Engineer: The target is the Tox-REase-7 domain-containing protein from Tsukamurella spumae.

Target sequence: MWLAASDLNPVMHSRSGRAGKTLAQIQRNNAAGLEGANWLARNQYPGAIVDKAKFEIPGLGGRRVDILTQNLTAIEVKTGETAYASVRDQVAKDAILNQGAVQGVRSVEWVFMKSVFTGKGGPDQALINALNAAGIPWKVI

Starting nanobody, numbered sequentially: DVQLQESGGGLVQAGGSLRLSCAASGSISSLNSMGWWRQAPGKEREFVARIYKDGDTFLADSVKGRFTISIDSAENTLALQMNRLKPEDTAVYYCFANRRRSYWGQGTQVTVSS

This is the structural model for those sequences.
């Protein structure tokens, strides 16, 4: 365990020494991206790679996934309400990843975290339709 | 294009079993995966099970230990064996396949009575 001057009693650092946050704390902080992905991987996907796995999508460019599980499922983590218009490019890339056509990824899943400040989170109907059409499982936590 | 046709749905008592089939037009050897989704009245469509071309499978937590997914490449069909059925398994079940894009069947109704 390592303690920098910026660490809590310390705070969590499993190579960063800080105490882990609860799901409620992640949702309260309106945390997104790395903090939510770290919590989800630690609590539900032991051995997952967080924020480091990148893939090239033919015709569409690169995609860095939030979580890559040991079973080669790429998991996208969104916090709060998410509109399809804001993530259209990500859905297009993930539809190809979910087909198993790119080495290193067999499937995709999307996880939406609610905000404790608004009590709201999850995809709008257009995003639900797009994820379902692509056969991409999704859930709200 | 791949066309998918489900069959085998029906009415069954809780605790019973049912086997769904999905016939695919064309060769399934070129698909990356096939699977099943379901939609209960008033709910969003949800994932049930997937089988990959290498034979590995993945099932939703709500059906693990009760449902089995398999493929019969000789008959070009995907199957879902559903055991120990519960009323909450009542839904329209959709066959799903991936090859360069996603393909869906029209669905088959499964009704589990108490």
């Amino acid at each position: 365990m390592w303690l920098a001057a910026s660490d809590l009693n310390p705070v969590m650092h499993s190579r960063s020494g800080r105490a882990g946050k609860t799901l409620a704390q992640i949702q309260r902080n309106n945390a997104a991206g790395l903090e939510g992905a770290n919590w989800l991987a630690r609590n539900q996907y032991p051995g997952a790679i967080v924020d480091k796995a990148k893939f090239e999508i033919p015709g569409l460019g690169g995609r860095r996934v939030d979580i890559l599980t040991q079973n080669l499922t790429a998991i996208e983590v969104k916090t709060g309400e998410t509109a399809y218009a804001s993530v259209r490019d990500q859905v297009a890339k993930d539809a190809i990843l979910n087909q198993g056509a790119v080495q290193g990824v067999r499937s995709v899943e999307w996880v939406f975290m609610k905000s404790v400040f608004t009590g709201k989170g999850g995809p709008d109907q257009a995003l639900i339709n797009a994820l379902n059409a692509a056969g991409i499982p999704w859930k709200v936590i | 294009d791949v066309q998918l046709q489900e069959s085998g749905g029906g009415l069954v008592q809780a605790g019973g079993s049912l086997r769904l089939s999905c016939a695919a037009s064309g060769s399934i050897s070129s698909l990356n995966s096939m699977g099943w989704w379901r939609q209960a009245p008033g709910k969003e469509r949800e994932f049930v099970a997937r089988i990959y071309k290498d034979g590995d499978t993945f099932l939703a937590d709500s059906v693990k230990g009760r449902f089995t997914i398999s493929i019969d490449s000789a008959e070009n069909t995907l199957a879902l064996q559903m055991n120990r059925l519960k009323p909450e398994d009542t839904a329209v079940y959709y066959c799903f396949a991936n090859r360069r894009r996603s393909y869906w069947g029209q669905g088959t109704q499964v009704t589990v009575s108490s």

Analyst: Every structure and effect on binding here comes from computation, not experiment.

Engineer: In the first trial, does binding go down with the binder swaps D56S, R99S and S102I?

Analyst: Yes, it is predicted to fall sharply. Originally, binder D56 forms a salt bridge with target R106, binder S102 hydrogen-bonds to the target's A134 backbone, and binder R99 has no lasting contact. The variant has no reliable placement, and this trial cannot apportion blame.

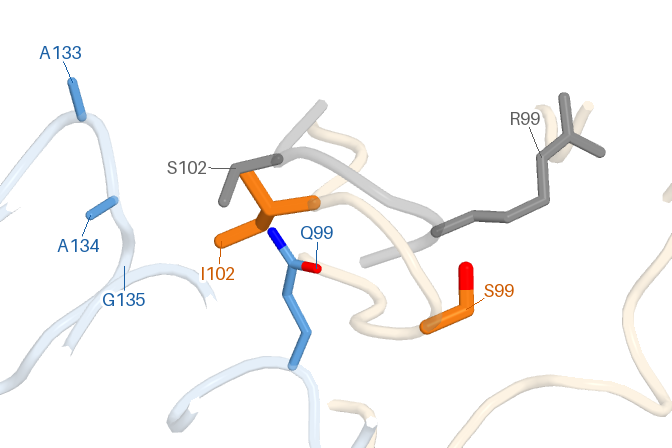
S102I and R99S near target Q99 and A133–G135, with old side chains gray, new ones orange and target residues blue. Dashes in these pictures mark polar contacts in a single prediction; a bond that most other predictions lack is treated as absent in the text.

Engineer: Is Y52T with D56E and N98H better, worse or the same as the template, our running best?

Analyst: Far worse, by prediction, with no dependable pose. In CDR2, Y52 and D56 both lie against target R106. In CDR3, the binder's N98 hydrogen-bonds to the backbone of the target's own N98. Any of these contacts could suffer.

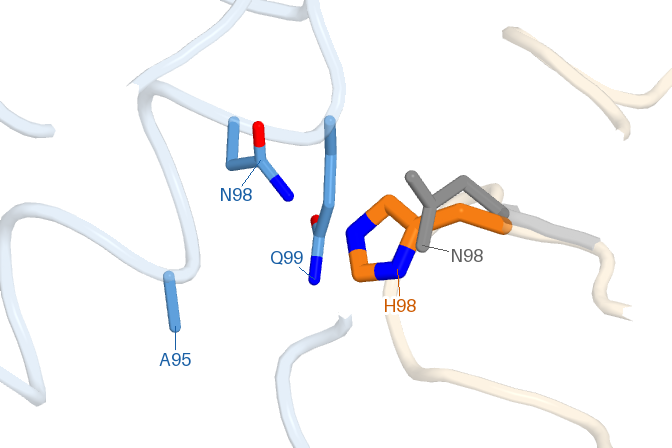
N98H overlaid on the earlier pose, near target A95, N98 and Q99.

Engineer: Is D56S alone favourable?

Analyst: No, it is modelled as strongly unfavourable, and the pose becomes uncertain. Serine is neutral and cannot replace aspartate's salt bridge to target R106, which suggests this charge pair helps anchor the template.

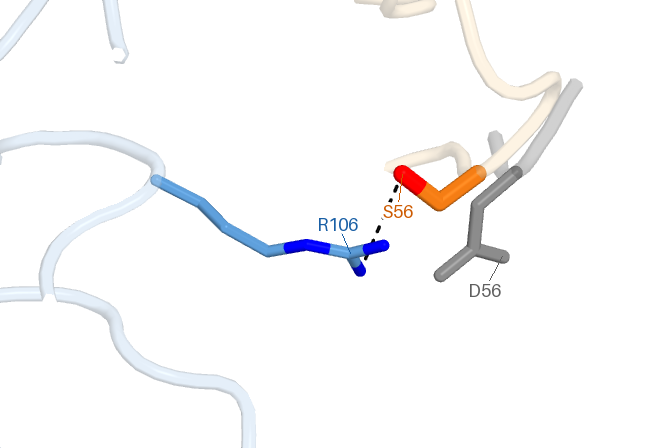
D56S beside target R106.

Engineer: Does N32S cost us anything?

Analyst: Yes, much of the predicted binding. N32, in CDR1, rests against target Q99 and hydrogen-bonds to its backbone. Serine may be too short to do the same, though no trustworthy pose shows this.

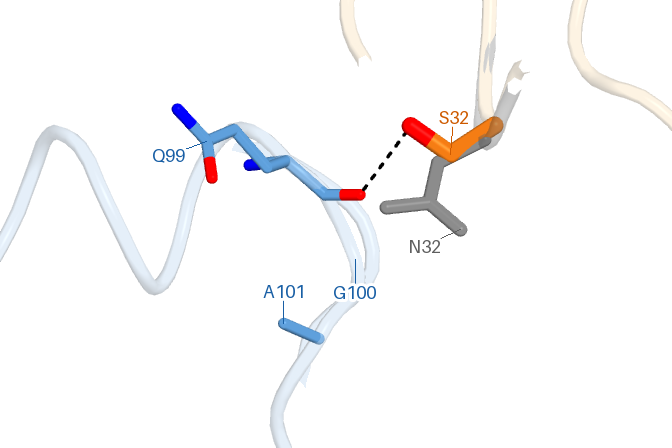
N32S near target Q99, G100 and A101.

Engineer: Should N32D, Y52E and F58N together go into affinity maturation?

Analyst: No, they are expected to undermine binding badly, and no clear pose emerges. Aspartate cannot donate a hydrogen bond as N32 can, and glutamate removes the ring lying on target R106. Binder F58 has no consistent contact to lose. Their separate effects are unresolved.

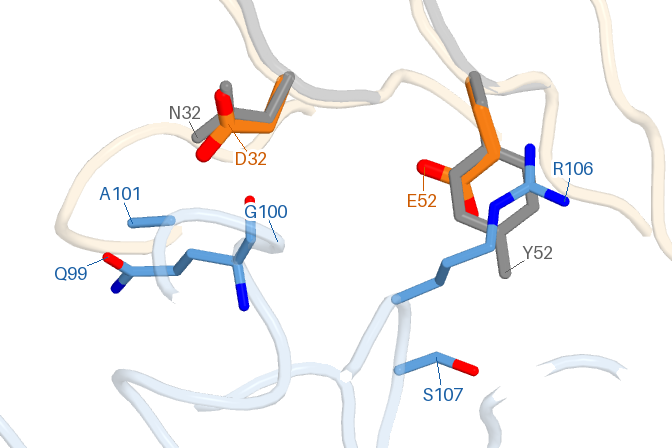
N32D and Y52E overlaid on the earlier pose, near target Q99–A101, R106 and S107.

Engineer: Does binding drop after R99S alone?

Analyst: Yes, steeply in the prediction, and the placement becomes unreliable. Binder R99, in CDR3, makes no regular contact with the target, so contacts don't explain this.

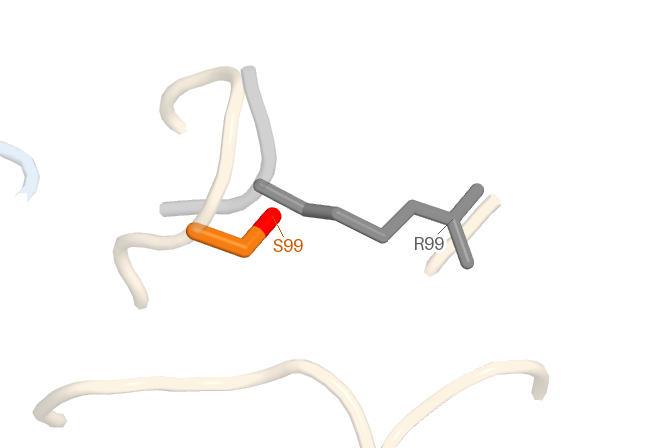
R99S, with no target residue close enough to draw.

Engineer: How does Y52L compare with the template?

Analyst: It is predicted to be worse, without a convincing pose. Tyrosine lies against target R106 and hydrogen-bonds to target S107. Leucine keeps hydrophobic bulk but lacks the flat ring and the hydroxyl, either of which may matter.

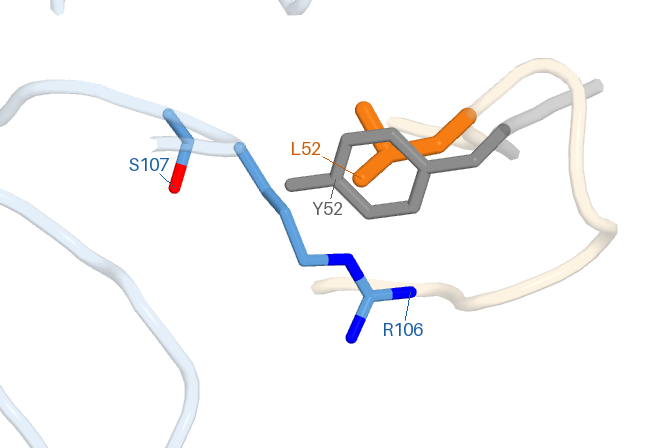
Y52L beside target R106 and S107.

Engineer: Is the combination of L31F, F58E and R99S favourable?

Analyst: Yes, strongly so in the model, and all three enter the template. Binder position 31 still has no lasting contact. E58 now grazes target T73 and R106, and S99 brushes target Q99 and A101. Binder E44 gains a hydrogen bond to target N132, while binder R50 loses its bonds to target N98 and G135.

An acid near R106 plausibly helps, but no swap can be credited individually. R99S alone fared badly, so its effect apparently depends on context.

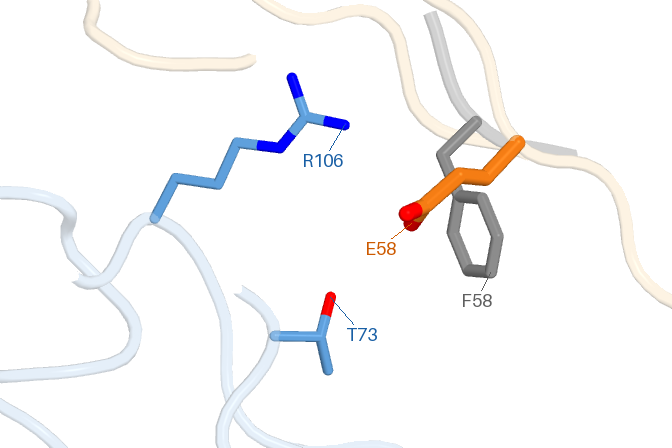
F58E near target T73 and R106.

Engineer: Is there a cost to Y52F, D56S and S99R together?

Analyst: Yes, predicted binding weakens, though a pose survives. F52 still lies against target R106 and S107 but loses the hydrogen bond to S107. S56 trades the R106 salt bridge for a hydrogen bond, and R99 gives up serine's light contacts. Weaker polar pairing in CDR2 may contribute to the loss.

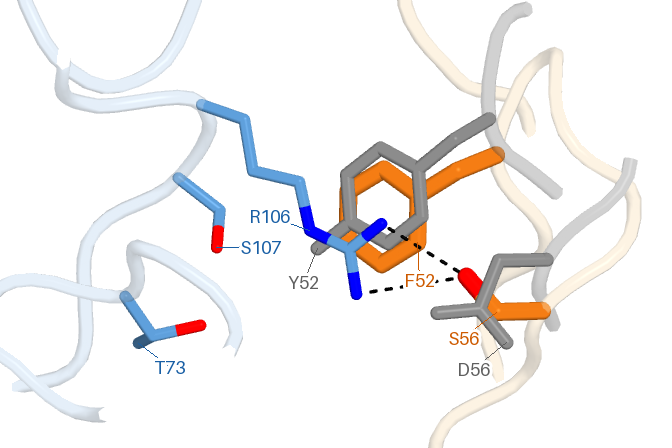
Y52F and D56S near target T73, R106 and S107.

Engineer: Should Y52E alone go into maturation?

Analyst: No, it is computed to damage binding severely, leaving the pose unresolved. Although target R106 is positive, another acid is not automatically useful. Position 52 seems to need tyrosine's broad surface against R106 and its hydrogen bond to target S107.

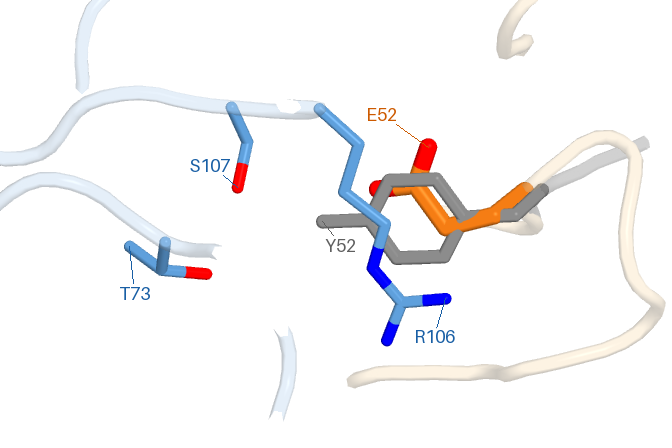
Y52E overlaid on the earlier pose, near target T73, R106 and S107.

Engineer: Does binding fall with Y52D, N98S and S99W?

Analyst: Yes, a large fall is predicted, with no credible pose. The ring at 52 disappears again. Serine shortens the binder's N98, which contacts target N98 and Q99, while tryptophan adds bulk where S99 only skims the target. Each is a possible cause.

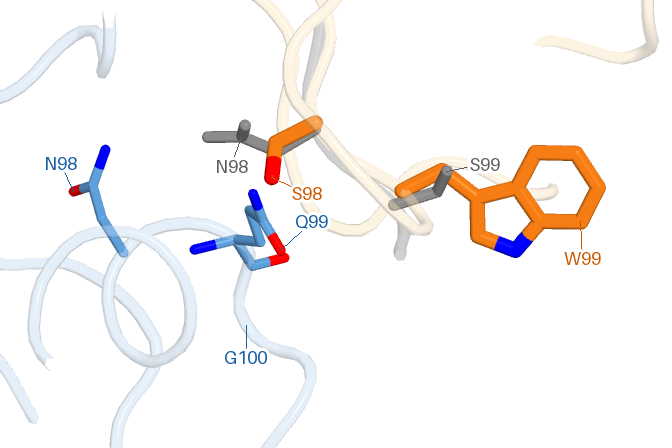
N98S and S99W overlaid on the earlier pose, near target N98, Q99 and G100.

Engineer: Is R100F with R101E and S102D better or worse than the template?

Analyst: Far worse, as modelled, and it cannot be placed reliably. All three original CDR3 residues lightly touch target Q99, and S102 also grazes target A134. Losing two positive charges and adding two negative ones might disturb the loop, but such faint contacts explain little.

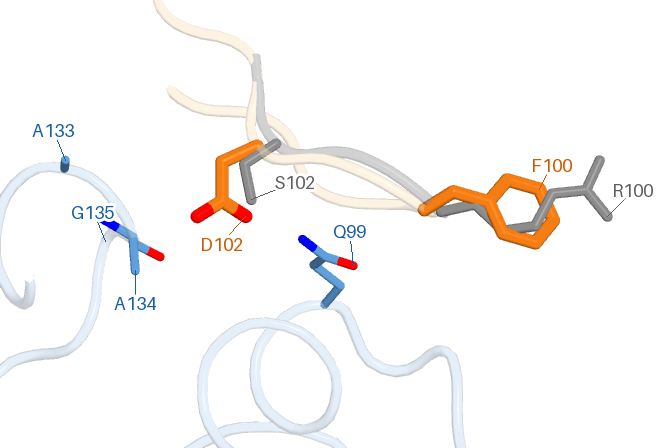
R100F and S102D overlaid on the earlier pose, near target Q99 and A133–G135.

Engineer: Is S102I by itself favourable?

Analyst: Yes, it is predicted to improve binding, and it joins the template. Isoleucine sits against target A134, which serine only grazed, and a nonpolar side chain plausibly suits alanine's methyl group. Binder W37 gains contact with target N132, although binder F96 loses contact with target A134 and G135, and binder N98 loses its hydrogen bond.

In the first trial, this swap accompanied two that were each harmful alone, which may have masked any benefit.

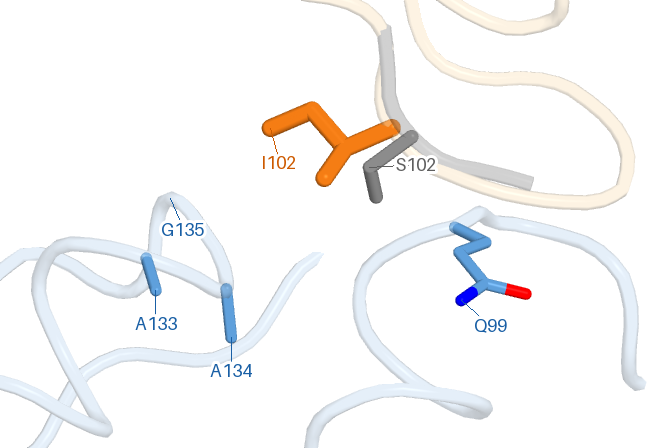
S102I near target Q99 and A133–G135.

Engineer: Does R101S cost anything?

Analyst: Yes, a great deal of predicted binding. Binder R101 only brushes target Q99, yet the variant adopts a different pose, with S101 faintly touching target N38 and R42. Arginine may support the original arrangement indirectly, but its contacts don't show how.

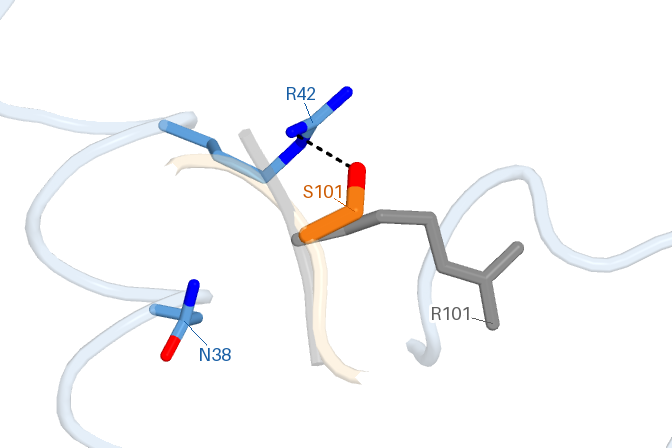
R101S near target N38 and R42, with the old binder overlaid on the new pose.

Engineer: Should N98Y, R101K and I102H go into maturation together?

Analyst: No, they are expected to weaken binding greatly, and no firm pose results. Tyrosine could crowd target Q99, where binder N98 rests, and histidine replaces the nonpolar contact with target A134. Lysine preserves the charge at 101, but its own effect is unknown.

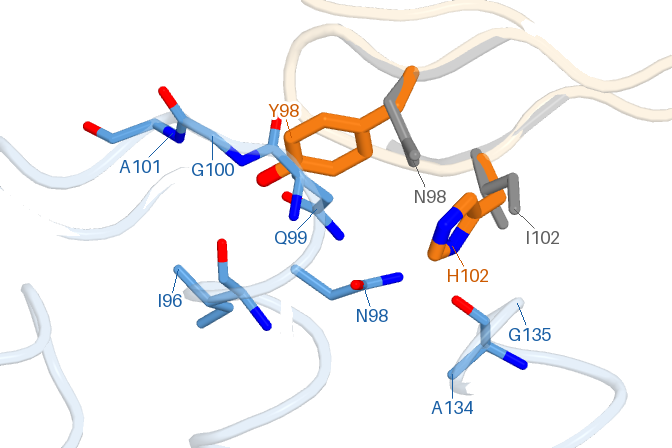
N98Y and I102H overlaid on the earlier pose, near target N98–A101, A134 and G135.

Engineer: Which design is best overall?

Analyst: The one carrying L31F, F58E, R99S and S102I. It has a confidently modelled interface and is predicted to bind far better than the start.

Final sequence: DVQLQESGGGLVQAGGSLRLSCAASGSISSFNSMGWWRQAPGKEREFVARIYKDGDTELADSVKGRFTISIDSAENTLALQMNRLKPEDTAVYYCFANSRRIYWGQGTQVTVSS

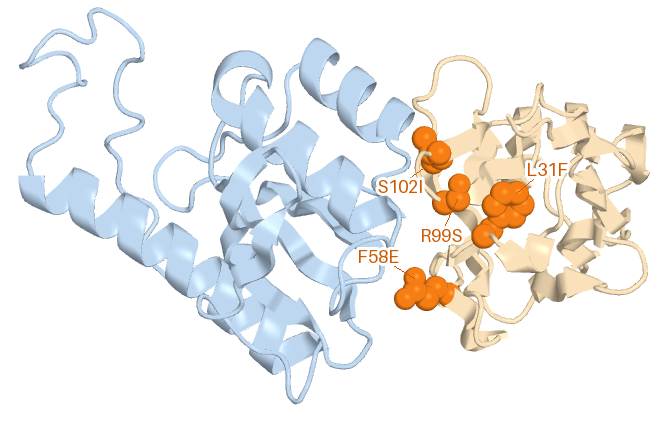
The final complex, target pale blue and binder pale orange, with side chains that differ from the start as orange spheres.

Engineer: What does this target want from a binder?

Analyst: Around target R106 and S107, the predictions favor tyrosine at binder position 52, with aspartates at 54 and 56 forming salt bridges to R106. Against the target's Q99 region, they favor keeping asparagines at 32 and 98. Target A134 suits nonpolar isoleucine at 102.

Binder framework residues W37, F47 and W104 cover the target's N132–P137 stretch, and E44 meets target Q125, I128 and W138. Like D54, these were never swapped, so their importance is inferred from contacts. F31, E58 and S99 are supported only as a set.

The predictions argue against replacing Y52 with an acid or leucine, shrinking N32, D56 or R101 to serine, and assuming that a residue with little target contact is free to change.